# Side-chain swaps in an antibody Fv modelled against an NlpC/P60 family protein

The target is a bacterial NlpC/P60 family protein.

Target sequence: MQAVEGAKVDYKDDFSNVRPGDLLFFGEKKISHVAISLGGKDYIHQSGDVHINSFDPNTQNYNEKNHKKLKAVRRFF

Starting Fv, numbered sequentially along each chain: VH: EVQLVESGGGLVQPGGSLRLSCAASGFTSGISYTNWVRQAPGKGLEWVANIINDFNFTYYVDSVRGRFTISRDNAKNSLYLQMNSLRAEDTAVYYCAREVQDDDDDDFFYAPYWGQGTLVTVSS VL: DIQMTQSPSTLSASVGDRVTITCRASQSIDDDLAWYQQKPRKAPKLLIYKASSLYSGVPSRFSGSGSGTEFTLTISSLQPDDFATYYCQQDYSESLTFGGGTKVEIK

This is the structural model for those sequences.
């Protein structure tokens, strides 16, 4: 079995198409970090410890660095 | 700790096909890139293609795009380079090389792990 | 498209010499620069990463410096094992780009 590329997710500005389990790929230059979406703007990832962060700038767990580094969202089902 | 072994090289006629393997042993955590890098006889190193972990994000140098494809065998912890429509200029030793993240700066990568290479000769 | 220009292409040196090899990038690559040593019919061996960090097990006579567009590899006192070809390589972009190589030969 070959690895599957995963479907590209067009997350738009509001992240309305992002479903729980979608993978989020971050990087400044190259992809260097991966997170799992909890649906919409919320995601879980490991950065030292396990964290839940958000792309919503009005939340206490907003992570601006990660938001600026978001490069791709993929769905592997 | 990580060891890489290439195989599958050989002599093939122009227009032919060949599949290279990169078998990995050892374990890495985090994001890593596995690269194919080739070296024509008497020439320098040329990057060919890469893939991120098992996510099948793949990139190719323009001269091989559409002809070469990276794939993975989940059961064997191996990557493959399927080479189709081979040309004389594809003659080279092919290395696989693995980049890993720096422990202190996860945006930084470096490539300490290389295989010993496998020779591909494309000749009539 | 990041071009890496390496000089000289060949240099002759004696055991004990100080050797300096230069690498220039066509645009700033910060410190995302590695140096490799390669001997005939062998895989490249990492020497320096992040422009100046010495990889584990590499002798301290090897050092790297520079940032932005200009980088150097220095061998402070050349040893017999150091006659080889050296490559710089940028790791700033998704595709790796190597310099053309510098062959260090016995004088």
């Amino acid at each position: 079995m070959q690895a599957v590329e995963g479907a590209k997710v067009d997350y738009k500005d509001d992240f309305s198409n992002v479903r729980p389990g979608d993978l989020l790929f971050f990087g400044e230059k190259k992809i260097s970090h991966v997170a799992i979406s909890l649906g919409g703007k919320d995601y879980i990832h490991q950065s030292g410890d396990v964290h839940i962060n958000s792309f919503d700038p009005n939340t206490q767990n907003y992570n601006e660095k990660n938001h600026k580094k978001l490069k791709a969202v993929r769905r592997f089902f | 700790e990580v060891q890489l072994v290439e195989s599958g090289g050989g002599l093939v006629q122009p227009g032919g096909s060949l599949r290279l393997s990169c078998a990995a042993s050892g374990f890495t955590s985090g994001i890593s890139y596995t690269n194919w890098v080739r070296q024509a006889p008497g020439k320098g190193l040329e990057w060919v293609a890469n893939i991120i972990n098992d996510f099948n994000f793949t990139y190719y140098v323009d001269s091989v795009r559409g002809r070469f494809t990276i794939s993975r065998d989940n059961a064997k912890n191996s990557l493959y380079l399927q080479m189709n429509s081979l040309r004389a200029e594809d003659t080279a030793v092919y290395y696989c090389a693995r980049e890993v993240q720096d422990d202190d700066d996860d945006d930084f990568f470096y490539a300490p792990y290389w295989g010993q290479g496998t020779l591909v000769t494309v000749s009539s | 498209d990041i071009q890496m220009t390496q000089s000289p292409s060949t240099l002759s040196a004696s055991v004990g010499d100080r050797v300096t090899i230069t690498c220039r990038a066509s645009q700033s690559i910060d410190d995302d620069l590695a140096w490799y040593q390669q001997k005939p019919r062998k895989a490249p061996k990492l020497l320096i990463y992040k422009a100046s960090s010495l990889y584990s097990g590499v002798p301290s006579r090897f050092s790297g410096s520079g940032s932005g567009t200009e980088f150097t590899l220095t061998i402070s006192s050349l040893q017999p094992d150091d006659f080889a070809t050296y490559y710089c390589q940028q790791d700033y972009s998704e595709s790796l780009t190597f310099g053309g190589g510098t062959k260090v030969e016995i004088k």

All structures and binding changes here are computed predictions, and none has been checked by measurement.

Mutant 1. With heavy-chain D106S and light-chain Y92Q, predicted affinity stays about the same, so the starting design remains the parent. In CDR-L3, Tyr92 lies against target Lys29, which glutamine only grazes, and light-chain Asp30 loses its salt bridge to that lysine. In CDR-H3, position 106 remains peripheral, but neighboring Asp105 gains hydrogen bonds to target His33 and Ser47. Gains and losses may cancel.

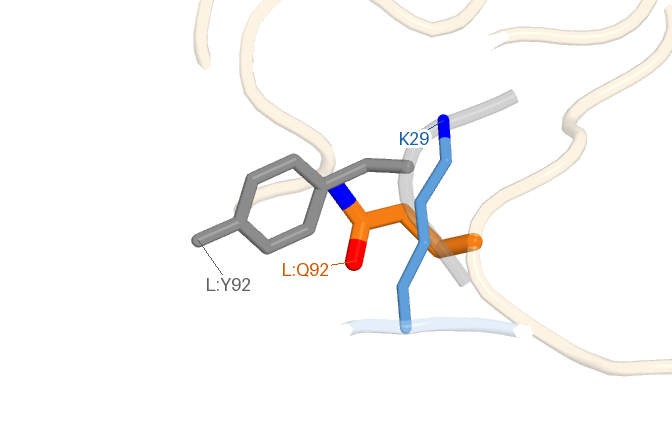
Light-chain Y92Q beside target Lys29, with the old side chain gray, the new one orange and target residues blue. The close-ups each come from a single predicted structure, whose polar contacts are dashed; the description keeps to bonds found in a majority of the models.

Mutant 2. Light-chain D32W with L96Y likely leaves complex formation about unchanged. Trp32 in CDR-L1 replaces a salt bridge to target Lys29 with packing, while Tyr96 and Tyr92 gain hydrogen bonds to target Lys30 and Lys29, respectively. Light-chain Asp30 and Asp91 also lose their salt bridges. Aromatic side chains can apparently substitute for some charge pairs here, without net benefit. The parent stays.

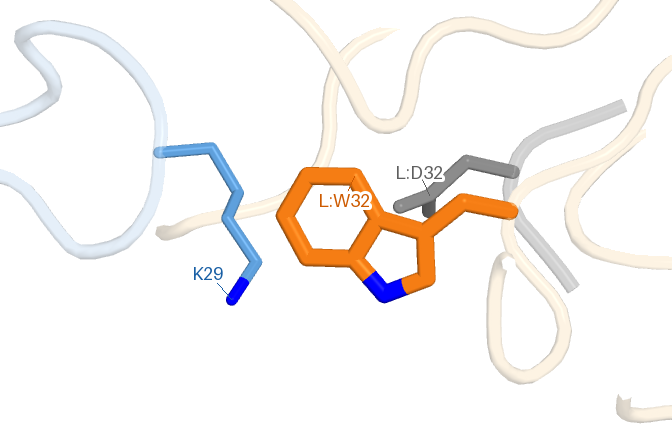
Light-chain D32W beside target Lys29.

Mutant 3. If the binder undergoes heavy-chain F57L and light-chain D91G, its complex is predicted to form less readily. Phe57 in CDR-H2 covers target Phe25, Ile31, Ala72 and Arg74, whereas the smaller leucine reaches only Phe25 and Arg74. Gly91 gives up the salt bridge to target Lys30. The pose shifts, and heavy-chain Asp107 loses its bonds to target Ser32 and Lys69. Either swap could be responsible, and neither is kept.

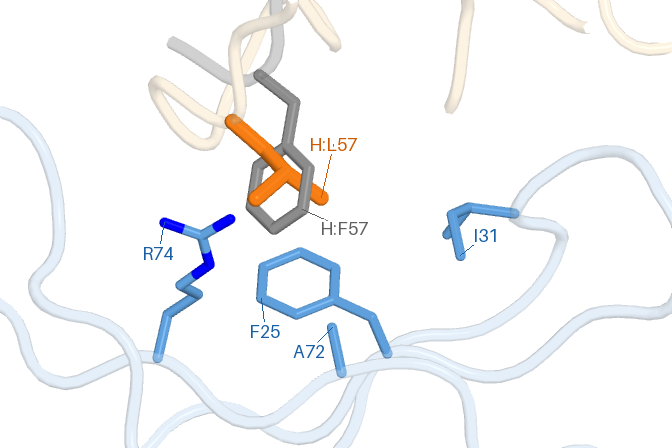
Heavy-chain F57L among target Phe25, Ile31, Ala72 and Arg74.

Mutant 4. Taken together, heavy-chain Q101E and D106F appear in the model to disfavor binding strongly. No reliable pose emerges, so only the parent's contacts offer clues. There, Gln101 in CDR-H3 hydrogen-bonds to the backbone of target Ser32. Glutamate lacks the amide hydrogen-bond donor and adds charge to an already acidic loop, while Phe106 adds bulk nearby. Both are discarded.

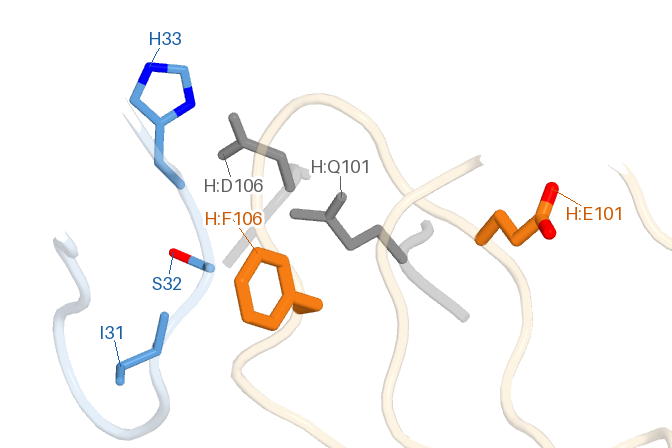
Heavy-chain Q101E and D106F, laid onto the parent's pose, near target Ile31, Ser32 and His33.

Mutant 5. For heavy-chain Y33D with D106S, predicted affinity goes down sharply, and the binder cannot be placed with confidence. The parent's Tyr33, in CDR-H1, rests on target Lys30 and hydrogen-bonds to the backbone of target Ile31. Aspartate is probably too short to do either. Since D106S is tolerated in mutant 1, Y33D is the likelier cause. The parent stands.

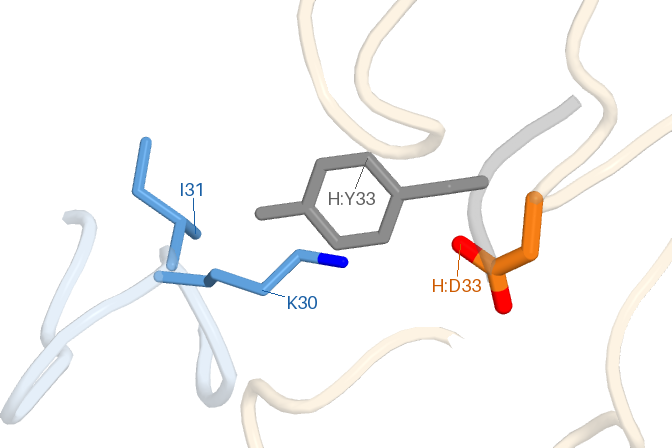
Heavy-chain Y33D, laid onto the parent's pose, near target Lys30 and Ile31.

Mutant 6. Heavy-chain I31N with E99W likely disfavors complex formation severely, and again the pose is uncertain. In the parent, Ile31 of CDR-H1 packs against the target strand at Ser32 and Val34, and Glu99 of CDR-H3 pairs with target Lys30. The swaps make a nonpolar contact polar and replace a charge partner with a bulky ring. Their effects cannot be separated, and both are dropped.

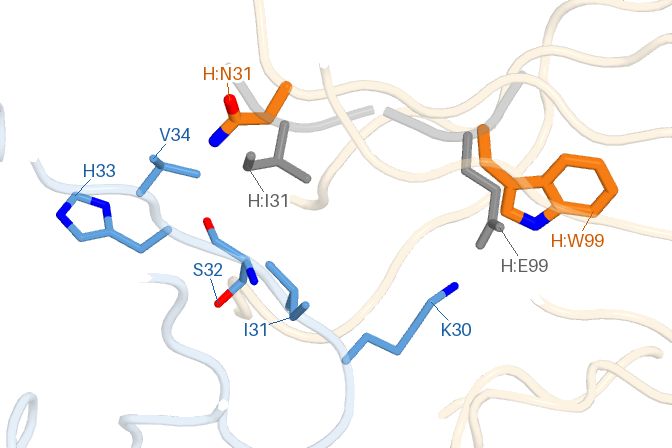
Heavy-chain I31N and E99W, laid onto the parent's pose, near target residues Lys30 through Val34.

Mutant 7. If the binder undergoes light-chain D91S and S93V, its complex is expected to form about as readily. Ser91 loses the salt bridge to target Lys30, and position 93 only skims that lysine before and after. This bridge seems dispensable, perhaps because heavy-chain Glu99 supplies another. The parent is unchanged.

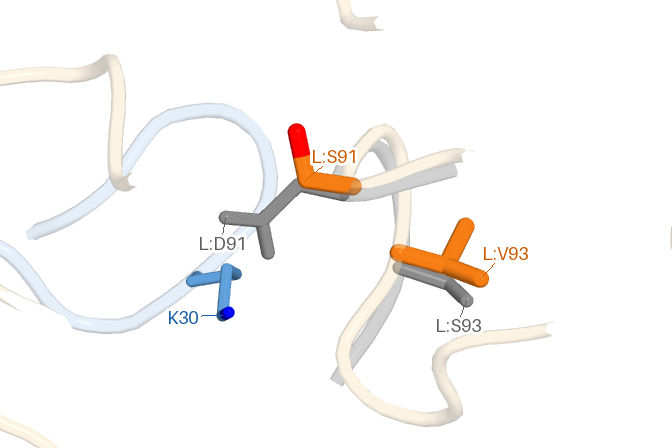
Light-chain D91S and S93V beside target Lys30.

Mutant 8. As a pair, heavy-chain Y33F and N56S are predicted to disfavor binding. Phe33 still rests on target Lys30 but has no hydroxyl to bond with the backbone of target Ile31. In CDR-H2, Ser56 keeps contact with target Glu5 and trades packing on Ala3 for a hydrogen bond to the Val4 backbone. The missing hydroxyl is a plausible cause, consistent with mutant 5, though it is not isolated. Neither swap is retained.

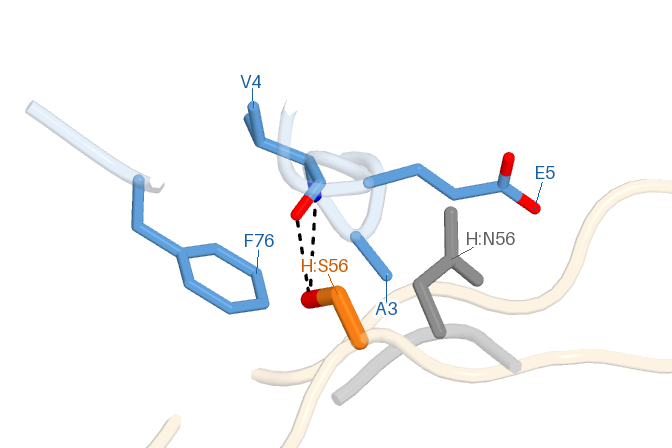
Heavy-chain N56S with target Ala3, Val4, Glu5 and Phe76.

Mutant 9. With heavy-chain D54T and N56K, predicted affinity holds roughly level. Position 54 makes no lasting contact in either form. Lys56 hydrogen-bonds to target Glu5 backbone to backbone, and its CDR-H2 neighbors pick up target Met1, Ala3 and Val4, while heavy-chain Ile31 loses target Val34. Extra contact with the target's N-terminus brings no net gain, and the parent stays.

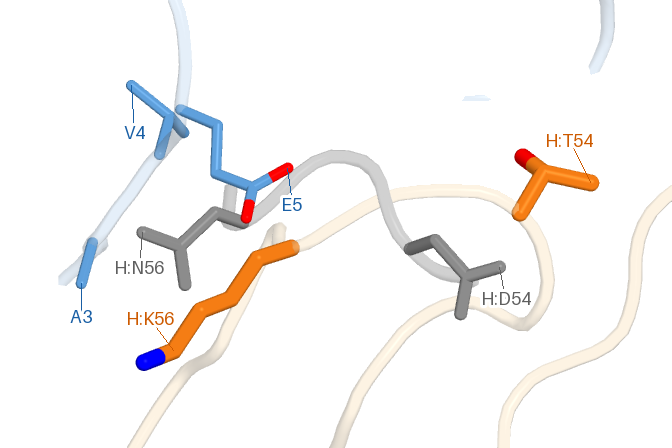
Heavy-chain D54T and N56K near target Ala3, Val4 and Glu5.

Mutant 10. Heavy-chain F57M with light-chain D30K likely has little effect on complex formation. Met57 loses target Ala72 but keeps Phe25, Arg74 and, unlike leucine, Ile31, suggesting that a long, flexible side chain can stand in for the ring. Light-chain Lys30 abandons the salt bridge to target Lys29 at no evident cost. The parent is kept.

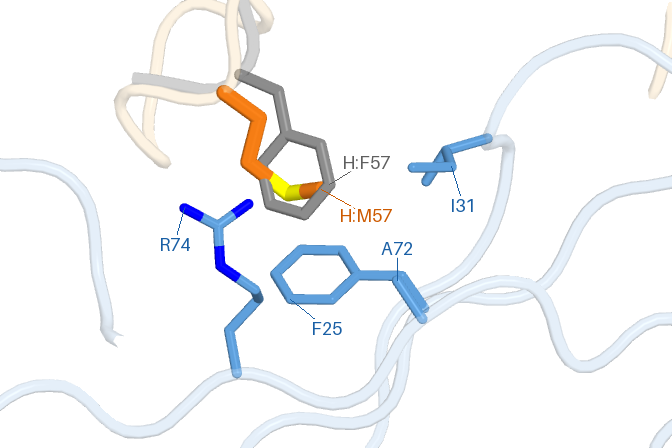
Heavy-chain F57M among target Phe25, Ile31, Ala72 and Arg74.

Mutant 11. If the binder undergoes heavy-chain I52L and F55Y, its complex is predicted to form more readily. Both sit in CDR-H2, facing nonpolar target residues. Leu52 keeps the contact with target Ile31, and Tyr55 keeps target Leu23, Phe25 and Val34 but loses Phe76. Light-chain Asp30 also loses its salt bridge. A subtly better fit is possible, but the contacts do not explain the gain. This mutant becomes the parent.

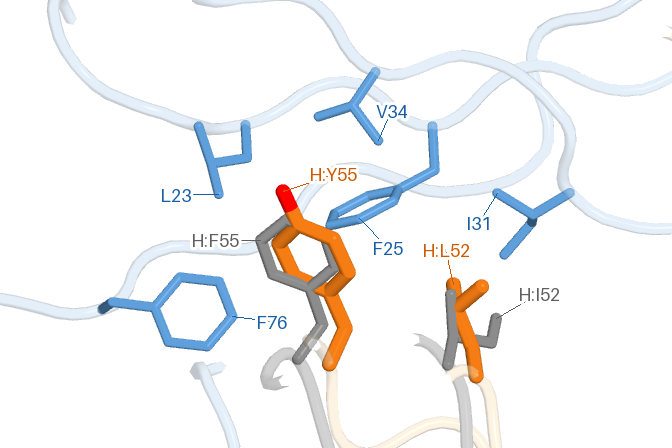
Heavy-chain I52L and F55Y against target Leu23, Phe25, Ile31, Val34 and Phe76.

Mutant 12. Taken together, heavy-chain N56G and D106S appear in the model to favor binding. Gly56 relinquishes most of the packing on target Glu5, and Ser106 remains peripheral. Heavy-chain Asp105 gains hydrogen bonds to target His33 and Ser47, as in mutant 1, so removing the adjacent charge may help it settle. Glycine may also ease the CDR-H2 turn. Both swaps pass into the new parent.

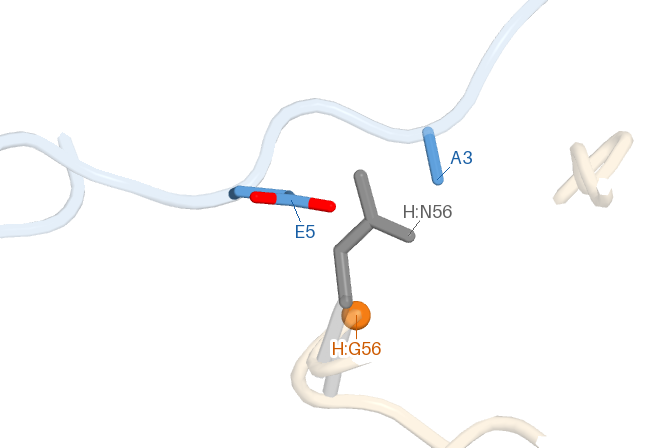
Heavy-chain N56G near target Ala3 and Glu5.

Mutant 13. For heavy-chain I31S with L52Y, predicted affinity falls steeply. Ser31 hardly reaches target Val34, where isoleucine packs on both Ser32 and Val34. Leu52 in this parent touches target Phe25 and Ile31, whereas the larger tyrosine trades Phe25 for Ser32. Heavy-chain Asp105 also loses its bond to target His33. Together with mutant 6, this suggests that heavy-chain position 31 prefers a nonpolar side chain, although Tyr52 may share the blame. Both swaps are dropped.

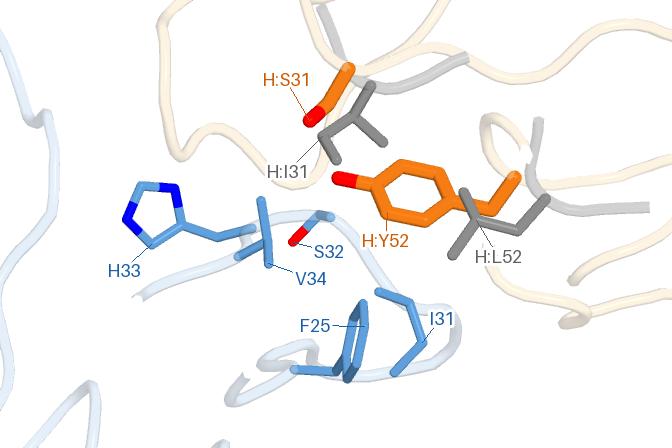
Heavy-chain I31S and L52Y near target Phe25, Ile31, Ser32, His33 and Val34.

Mutant 14. Heavy-chain N53D with light-chain Y92Q likely leaves complex formation much as it is. Position 53 in CDR-H2 stays clear of the target. Gln92 takes over the packing on target Lys29, while light-chain Asp32 loses its salt bridge to it. This lysine again seems tolerant of changing partners. The parent stays.

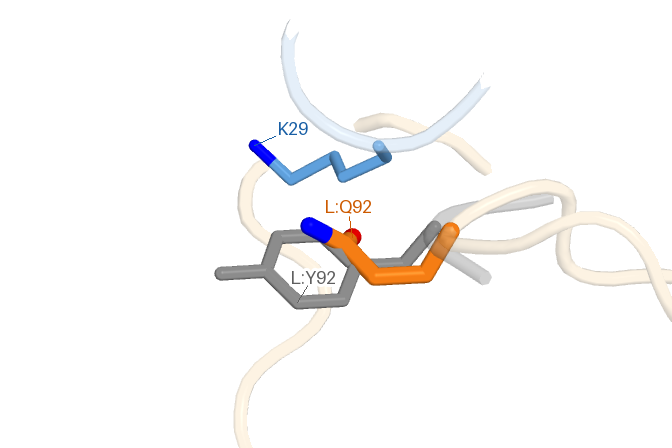
Light-chain Y92Q next to target Lys29.

Mutant 15. If the binder undergoes heavy-chain T58P and light-chain Y92Q, its complex is expected to form more readily. Thr58 brushes target Glu5 and Tyr92 packs on target Lys29, yet neither replacement holds a contact, so contacts cannot explain the gain. Because the other Y92Q mutants are neutral, stiffening of CDR-H2 by proline is a reasonable but untested inference. Both swaps are kept.

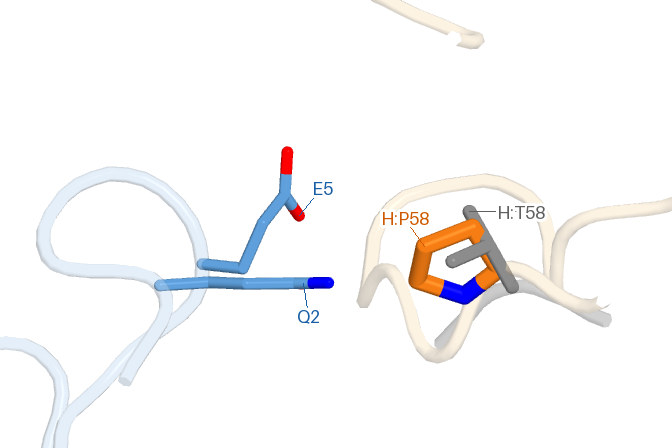
Heavy-chain T58P near target Gln2 and Glu5.

Mutant 15 is the best design overall, with predicted binding far better than the start and a confidently modelled interface. It carries heavy-chain I52L, F55Y, N56G, T58P and D106S, plus light-chain Y92Q.

Final Fv: VH: EVQLVESGGGLVQPGGSLRLSCAASGFTSGISYTNWVRQAPGKGLEWVANILNDYGFPYYVDSVRGRFTISRDNAKNSLYLQMNSLRAEDTAVYYCAREVQDDDDSDFFYAPYWGQGTLVTVSS VL: DIQMTQSPSTLSASVGDRVTITCRASQSIDDDLAWYQQKPRKAPKLLIYKASSLYSGVPSRFSGSGSGTEFTLTISSLQPDDFATYYCQQDQSESLTFGGGTKVEIK

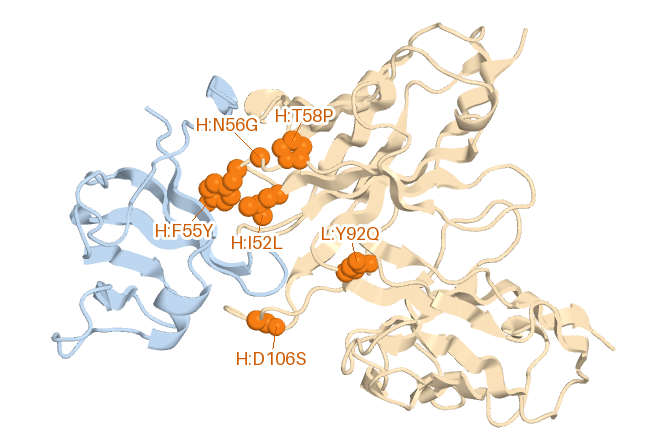
The final complex, with the target pale blue, the binder pale orange and side chains that differ from the start as orange spheres.

The predictions favor a binder that covers the target's nonpolar patch of Leu23, Phe25, Ile31 and Val34. On the heavy chain, this means isoleucine at 31, leucine at 52, tyrosine at 55 and phenylalanine or methionine at 57. Glycine at 56 and proline at 58 accompany gains, perhaps by shaping the loop.

They also favor precise polar partners on the heavy chain. Tyr33 and Gln101 bond to the target backbone at Ile31 and Ser32, and Glu99 pairs with target Lys30, against which Phe109 packs. Asp105, with serine beside it, reaches target His33 and Ser47, while Asp107 engages target Ser32 and Lys69. The light-chain contacts with the target's Lys29–Lys30 loop are more forgiving.

Because every swap comes in a pair, the warnings are provisional. On the heavy chain, the predictions argue against small polar residues at 31, loss of tyrosine at 33, bulky rings at 52, 99 or 106, leucine at 57 and an acid at 101.